# Side-chain chemistry at the interface of a minibinder and a tail terminator

The site examined here, on the tail terminator from Butyricicoccus, posed a problem of mixed chemistry. Nonpolar groups, which are best shielded from water, lay close to charged side chains and backbone groups, which are costly to bury without a partner. A 92-residue minibinder had to accommodate both. All structures and binding outcomes described below were computed rather than measured.

Target sequence: MTTQKDIMDALNDLTAQCFPGRTTYRDAWPEQFTRPSLFLVAEPREEIGGNRYTVELKQVFGVQINDAVDDHYEADTDRLSEETDRLMEELSLGVLPVGDRALHIDKLASERVEAASVIKVTLHWFDDRPQRKTEQPPAAKGLDIVTQVRNNGGGTA

Starting binder sequence: MTRLQELIEKAKEAYREILANGVKNPRMRALIEAFLATDVEELAARIRTDPDSTAIFLLEYLGFPVRPDPDNPDDVPEDFDEALFQRALRRR

In silico complex, binder last:
């Protein structure tokens, strides 16, 4: 099961590579925050399909790039665009790596707001439902949906 | 060695060459390094059990379709997309 924390940690690693040393706020929006900074936020997780053994999951994550502002509370438009492009380029891989998994990015969108840019990443992946104690993951039977599971000793949940 | 394991070994050879020529995207570089460092048997097990495995992503990135037959999980199609492979070699 890939948790929200696992995904947020992977996003935080990505943003730290793009913006070394930049103050990052996760999960909560402070009333007062420093600039420049980043907000990382998770929208509610959705279960959009599945069967008895497998769940299909979707969740949107937001990265808000807050830049320095002038006396009129305006950011440098060119700098903010470059920062936005930098993060969008990293996400253009089409997946977000989380451990040994590559969660699919179904949608990647950016929007400029006031002195910030918001990038929303829609992730889509599959997980195993918790099994009852009388069953263990079977050996892989294939990947038709496959993949729900499987296997010996080192299988994924 | 199964067909899936043979495919994984082919992919490792390709990624060793790609890595040696330089990979601009640091996240892609990290995925390739982890793939090369992981045993073929473990990669095969992940592919059979996890449709979101990074191993599947990396094989498909080279044009190796890894959709095993559910009735024969060690078999994979031998289809090879040469154009996609050549494009992947150039995109680094």

Each trial made one or more replacements in the parent sequence, meaning the best design up to that point, and was judged against it. Replacement positions always refer to the binder.

## The binder's periphery and helix 4

In the first trial, D to R at position 79 appeared to leave the modelled binder no better or worse at binding. The pose shifted, but neither side chain at this loop position held a steady target contact, which may explain why reversing the charge mattered so little. The parent sequence was kept.

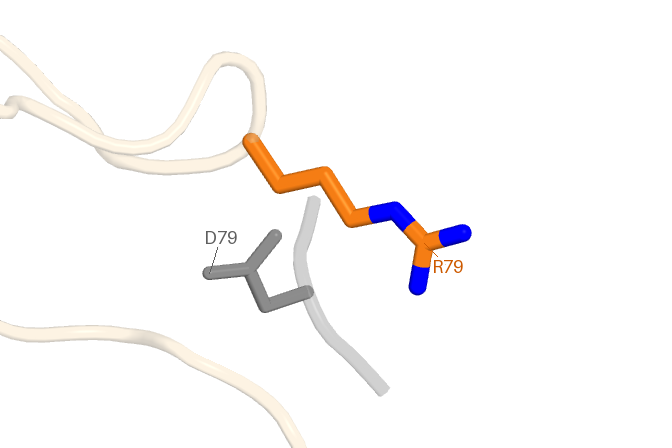
D to R at position 79, with the old side chain in gray and the new in orange; target residues, blue in these close-ups, are too distant to appear. Only one of the repeated predictions is pictured each time, with dashes for its possible hydrogen bonds; the text counts only contacts that most of the models share.

F to L at position 57 sent predicted binding far below that of the parent sequence. The phenylalanine, on helix 4, had rested against target L93, V95 and A102, whereas the variant could not be placed with confidence. Leucine is also hydrophobic, so this patch probably needed the size or flat shape of the ring.

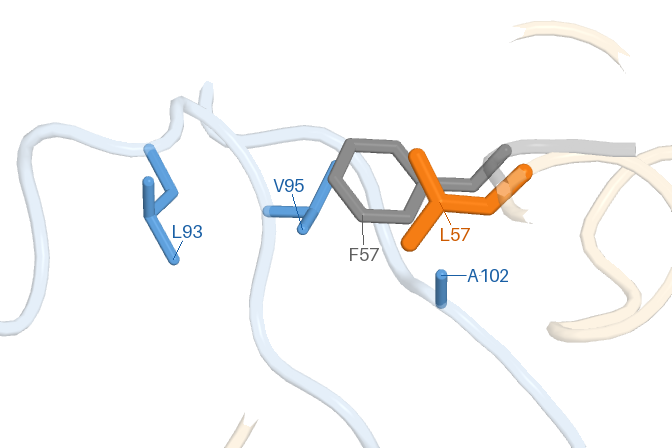
F to L at position 57, with target L93, V95 and A102.

When P to K at position 26, D to E at position 50 and F to K at position 57 were applied together, computed binding fell steeply. No reliable complex emerged. Binder P26 had only grazed target Q17 and E90, while binder D50 had formed a salt bridge with target R101 close to the like-charged D100. Losing the ring again, now for a charge facing nonpolar residues, was a plausible cause, although it was not isolated.

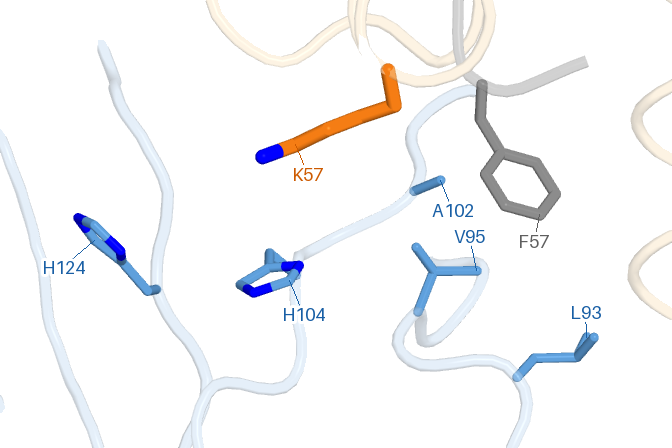
F to K at position 57, with target L93, V95, A102, H104 and H124.

The binder with T to S at position 49, T to P at position 54 and D to A at position 69 was predicted to bind more strongly, and became the parent sequence. Positions 49 and 69 had no steady contacts before or after. Proline preserved the packing of position 54 against target D100, R101 and A102, but gave up threonine's hydrogen bonds to the D100 backbone, as expected of a residue with no donor.

In the shifted pose, binder R27 gained a hydrogen bond to target Q17, binder M28 met target L93, and binder D52 packed against target R101. Binder R46 lost its salt bridge to target D100, and binder F57 left target A102. Proline often suits the start of a helix, but no single replacement could be credited.

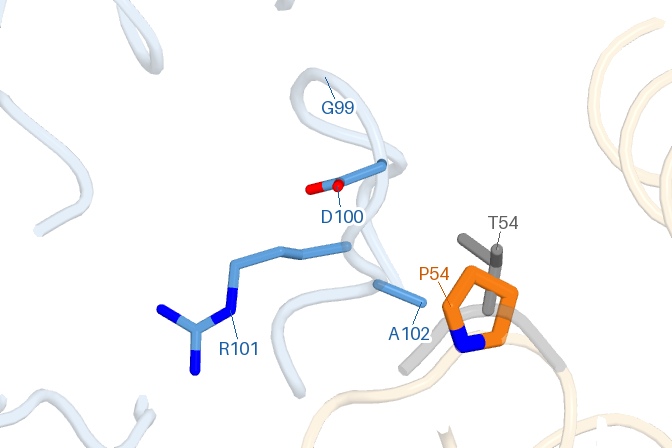
T to P at position 54, with target G99, D100, R101 and A102.

## Helix 3 and the loop that follows it

Making N to A at position 25, R to N at position 48 and D to M at position 74 severely compromised predicted binding. The variant had no dependable pose. Binder N25 had brushed target E89, E90 and L93, binder R48 had shared a backbone hydrogen bond with target G142, and position 74 had lacked a steady partner. These sparse contacts did not explain so large a loss.

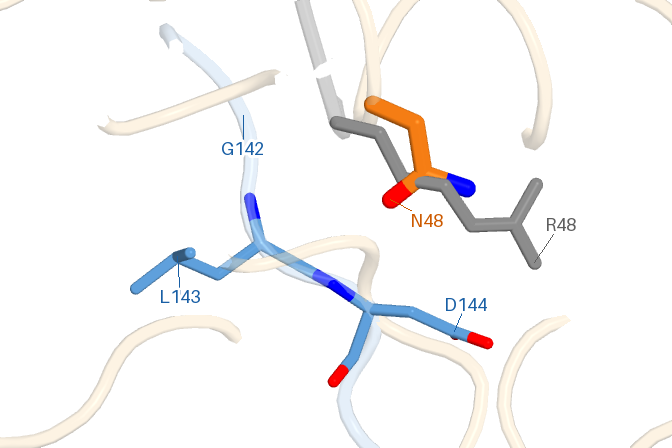
R to N at position 48, overlaid on the earlier pose beside target G142, L143 and D144.

The variant combining E to G at position 6 with R to N at position 48 showed a loss in computed affinity. The pose moved and the backbone bond to target G142 disappeared, although asparagine can in principle make it too. Position 6 had no steady contact in either form, but glycine could have loosened helix 1. Either replacement might have been responsible.

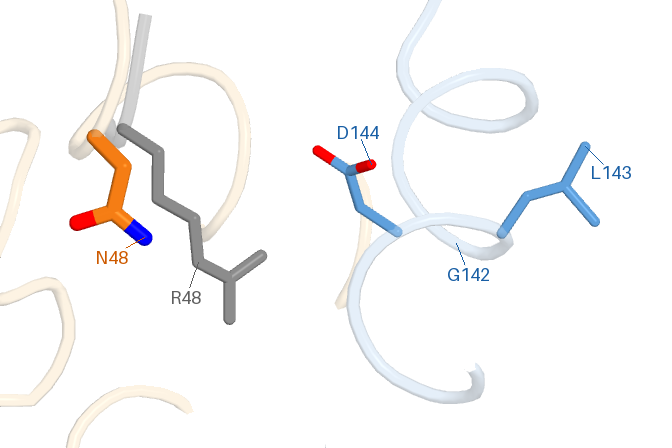
R to N at position 48, with target G142, L143 and D144.

In the model, D to S at position 52 with P to G at position 54 appeared to leave the binder worse at binding. Serine kept the hydrogen bonds to the backbone of target A102 and F126, but lost the salt bridge to R101 and the packing against R101 and W125. Glycine restored a backbone bond to target D100 while surrendering all packing at position 54. Binder R27 also exchanged its bond to target Q17 for contacts with A10, D13 and P97. Backbone pairing, it seemed, could not make up for the missing side chains.

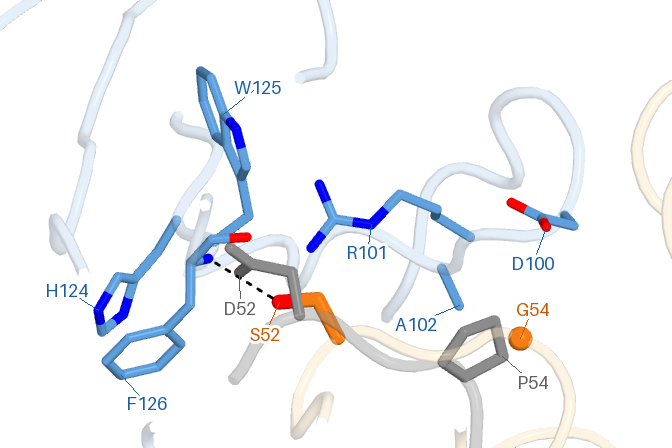
D to S at position 52 and P to G at position 54, with target D100, R101, A102, W125 and F126.

## The amino-terminal helices and the target's 99–102 segment

R to N at position 3, L to I at position 31 and D to N at position 74 together brought predicted binding sharply down. No convincing pose was found. Of the three original residues, only L31 on helix 2 had a steady contact, against target P97. Isoleucine branches nearer the backbone and might have fitted poorly there, but the other replacements could also have contributed.

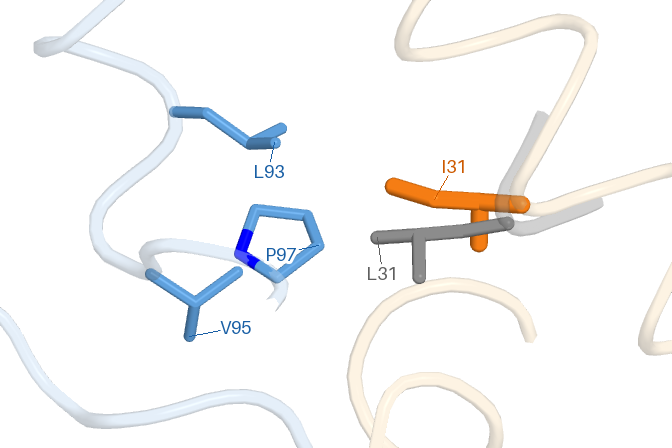
L to I at position 31, overlaid on the earlier pose beside target L93, V95 and P97.

Once R to L at position 3, R to V at position 27 and D to Y at position 52 were applied, computed binding dropped heavily. The binder's placement became uncertain. Position 3 had no steady partner, but binder R27 had packed against target L14 and P97 and hydrogen-bonded to Q17 and the D13 backbone. Valine offered neither that reach nor that polarity, and tyrosine at 52 could not supply the salt bridge to target R101. Either loss could have been decisive.

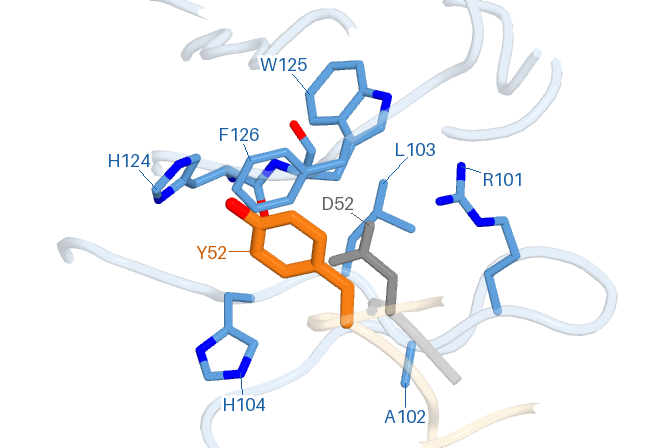
D to Y at position 52, overlaid on the earlier pose beside target R101, A102, H104, W125 and F126.

The binder with P to D at position 54 and D to N at position 75 was predicted to be far weaker than the parent sequence. It adopted no trustworthy pose. Position 75 had made no steady contact, whereas the proline had lain against target D100, R101 and A102. A carboxylate there may have been repelled by D100 and nearby backbone carbonyls.

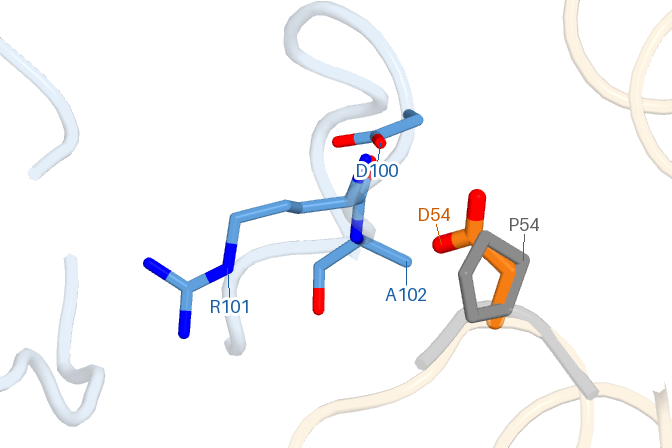
P to D at position 54, overlaid on the earlier pose beside target D100, R101 and A102.

E to D at position 6, made alone, greatly compromised modelled binding. The pose shifted, yet neither residue contacted the target steadily, so the contacts gave no explanation. Aspartate, like the glycine tried earlier, favors helices less than glutamate does, which suggested an indirect effect through helix 1.

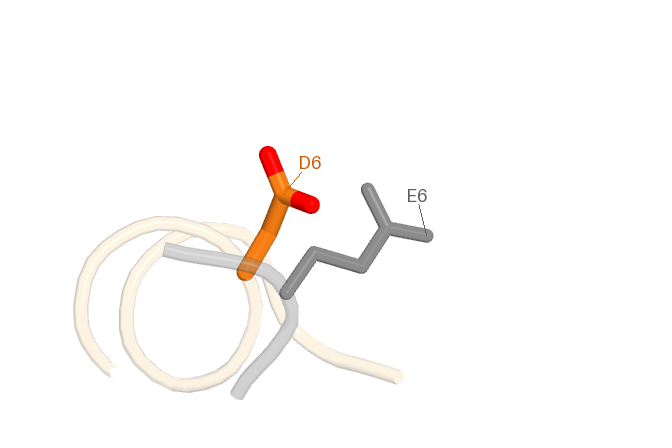
E to D at position 6, with no target residue near enough to be drawn.

The variant with L to M at position 31 and D to R at position 79 showed a gain in predicted affinity and became the parent sequence. Methionine packed against target P97 as leucine had, and its flexible, unbranched chain may have settled better in the shifted pose. Position 79 still lacked a steady contact. Its replacement had been neutral in the first trial, which pointed toward methionine, although that was never tested alone.

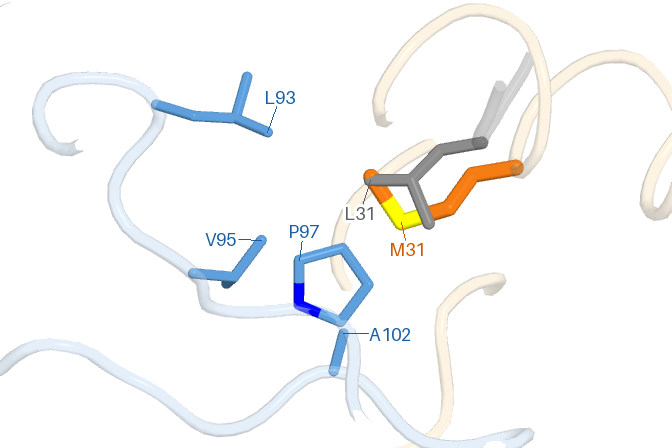
L to M at position 31, with target L93, V95, P97 and A102.

In the model, P to Q at position 54 appeared to leave the binder better at binding, and it was carried forward. Glutamine retained the packing against target D100, R101 and A102, restored the backbone bond to D100, and added hydrogen bonds to the backbone of G99 and R101. A long, neutral amide thus seemed able to satisfy polar groups while covering the surface. As the pose adjusted, binder F57 regained target A102, binder D52 stopped packing against target R101, and binder D50 came near the like-charged target D100.

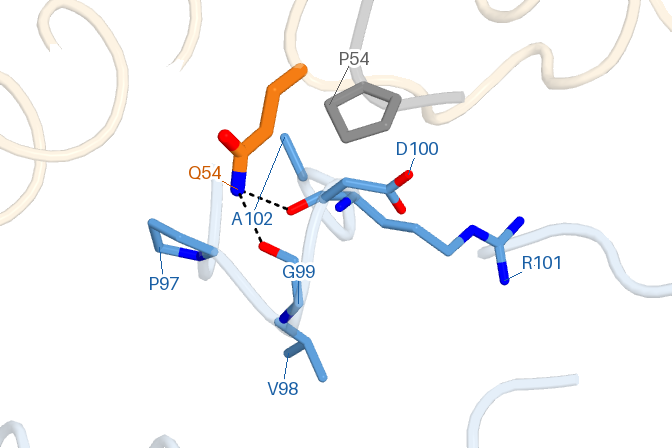
P to Q at position 54, with target P97, V98, G99, D100, R101 and A102.

## The rim of the interface and the supporting scaffold

R to D at position 79 left predicted binding about level, and the parent sequence was kept. The arginine had by then come to rest against target Y53, a contact that aspartate did not make. That packing apparently contributed little.

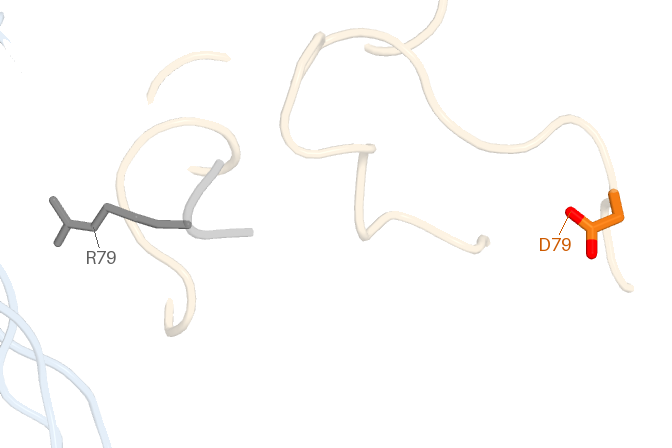
R to D at position 79, with no target residue within drawing range.

When R to V at position 27 and S to I at position 49 were applied, computed binding declined sharply. Arginine had packed against target L14, E90 and P97, hydrogen-bonded to Q17 and formed a salt bridge with E90. Valine reached only target L93 and P97, and position 49 remained without steady contacts. Binder P26 also lost target Q17, and binder F57 lost target L93 and A102. Both variants containing this valine fared badly, suggesting that arginine helped seat the binder, though neither isolated it.

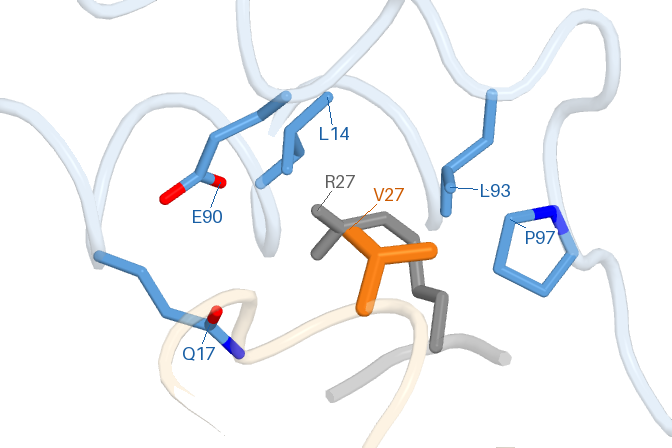
R to V at position 27, with target L14, Q17, E90, L93 and P97.

The binder with G to A at position 22 and I to V at position 47 was predicted to bind more weakly. Neither position had a steady target contact before or after. A stiffer loop or looser packing around helix 3 might have caused the accompanying shift in pose.

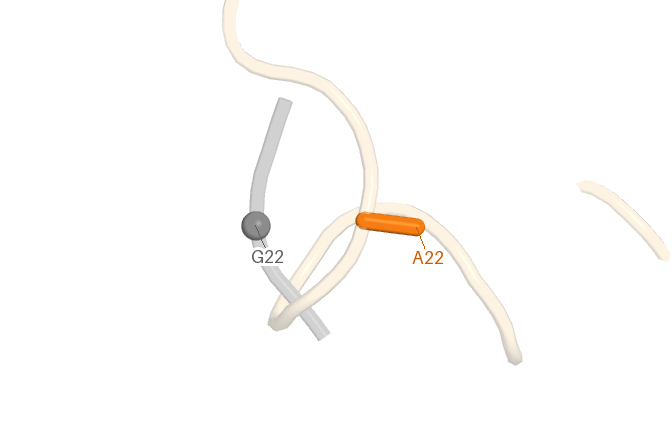
G to A at position 22, with no target residue close enough to show.

Making I to V at position 47, Y to N at position 61 and G to L at position 63 badly compromised modelled binding. The pose moved, but again none of the old or new residues engaged the target steadily. Removing an aromatic ring from helix 4 and a glycine from the next loop may have disturbed the fold.

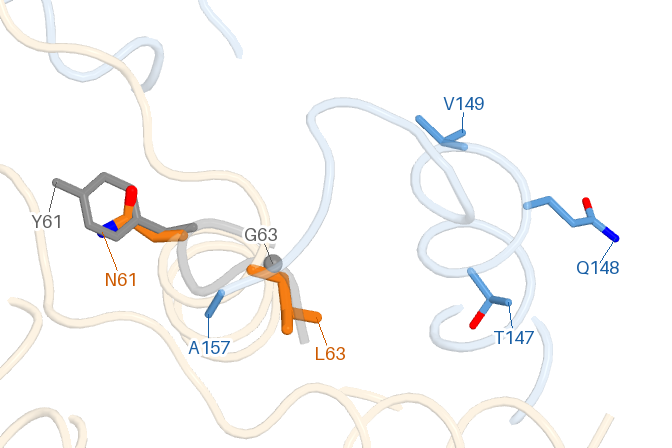
Y to N at position 61 and G to L at position 63, with target T147, Q148, V149 and A157.

## What the target asked of a binder

The best design arose when glutamine entered position 54, and it also carried M31, S49, A69 and R79. Its interface was modelled with confidence, and it was predicted to bind far better than the starting design.

Final binder sequence: MTRLQELIEKAKEAYREILANGVKNPRMRAMIEAFLATDVEELAARIRSDPDSQAIFLLEYLGFPVRPAPDNPDDVPERFDEALFQRALRRR

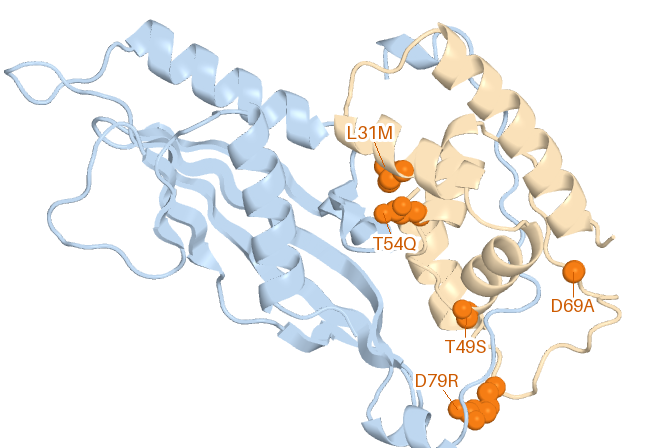
The final complex, with the target in pale blue, the binder in pale orange and side chains that differ from the start as orange spheres.

The clearest preferences in the predictions were for an aromatic ring at binder position 57, over target L93, V95 and A102, and a neutral amide at 54, bonded to the target backbone from G99 to R101. Combined replacements gave less direct support to a flexible hydrophobic residue at 31 against target P97, an arginine at 27 spanning target L14, Q17 and E90, and an aspartate at 52 paired with target R101. Binder helix 5 also met target T54, E56, H104, H124 and F126 through L84, R87 and R91, which were never varied.

The predictions disfavored leucine at 57 and, in combination with other changes, lysine at 57, aspartate or glycine at 54, valine at 27, isoleucine at 31, and serine or tyrosine at 52. They tolerated either charge at 79, but favored preserving scaffold residues such as E6, where even a conservative replacement away from the target was costly.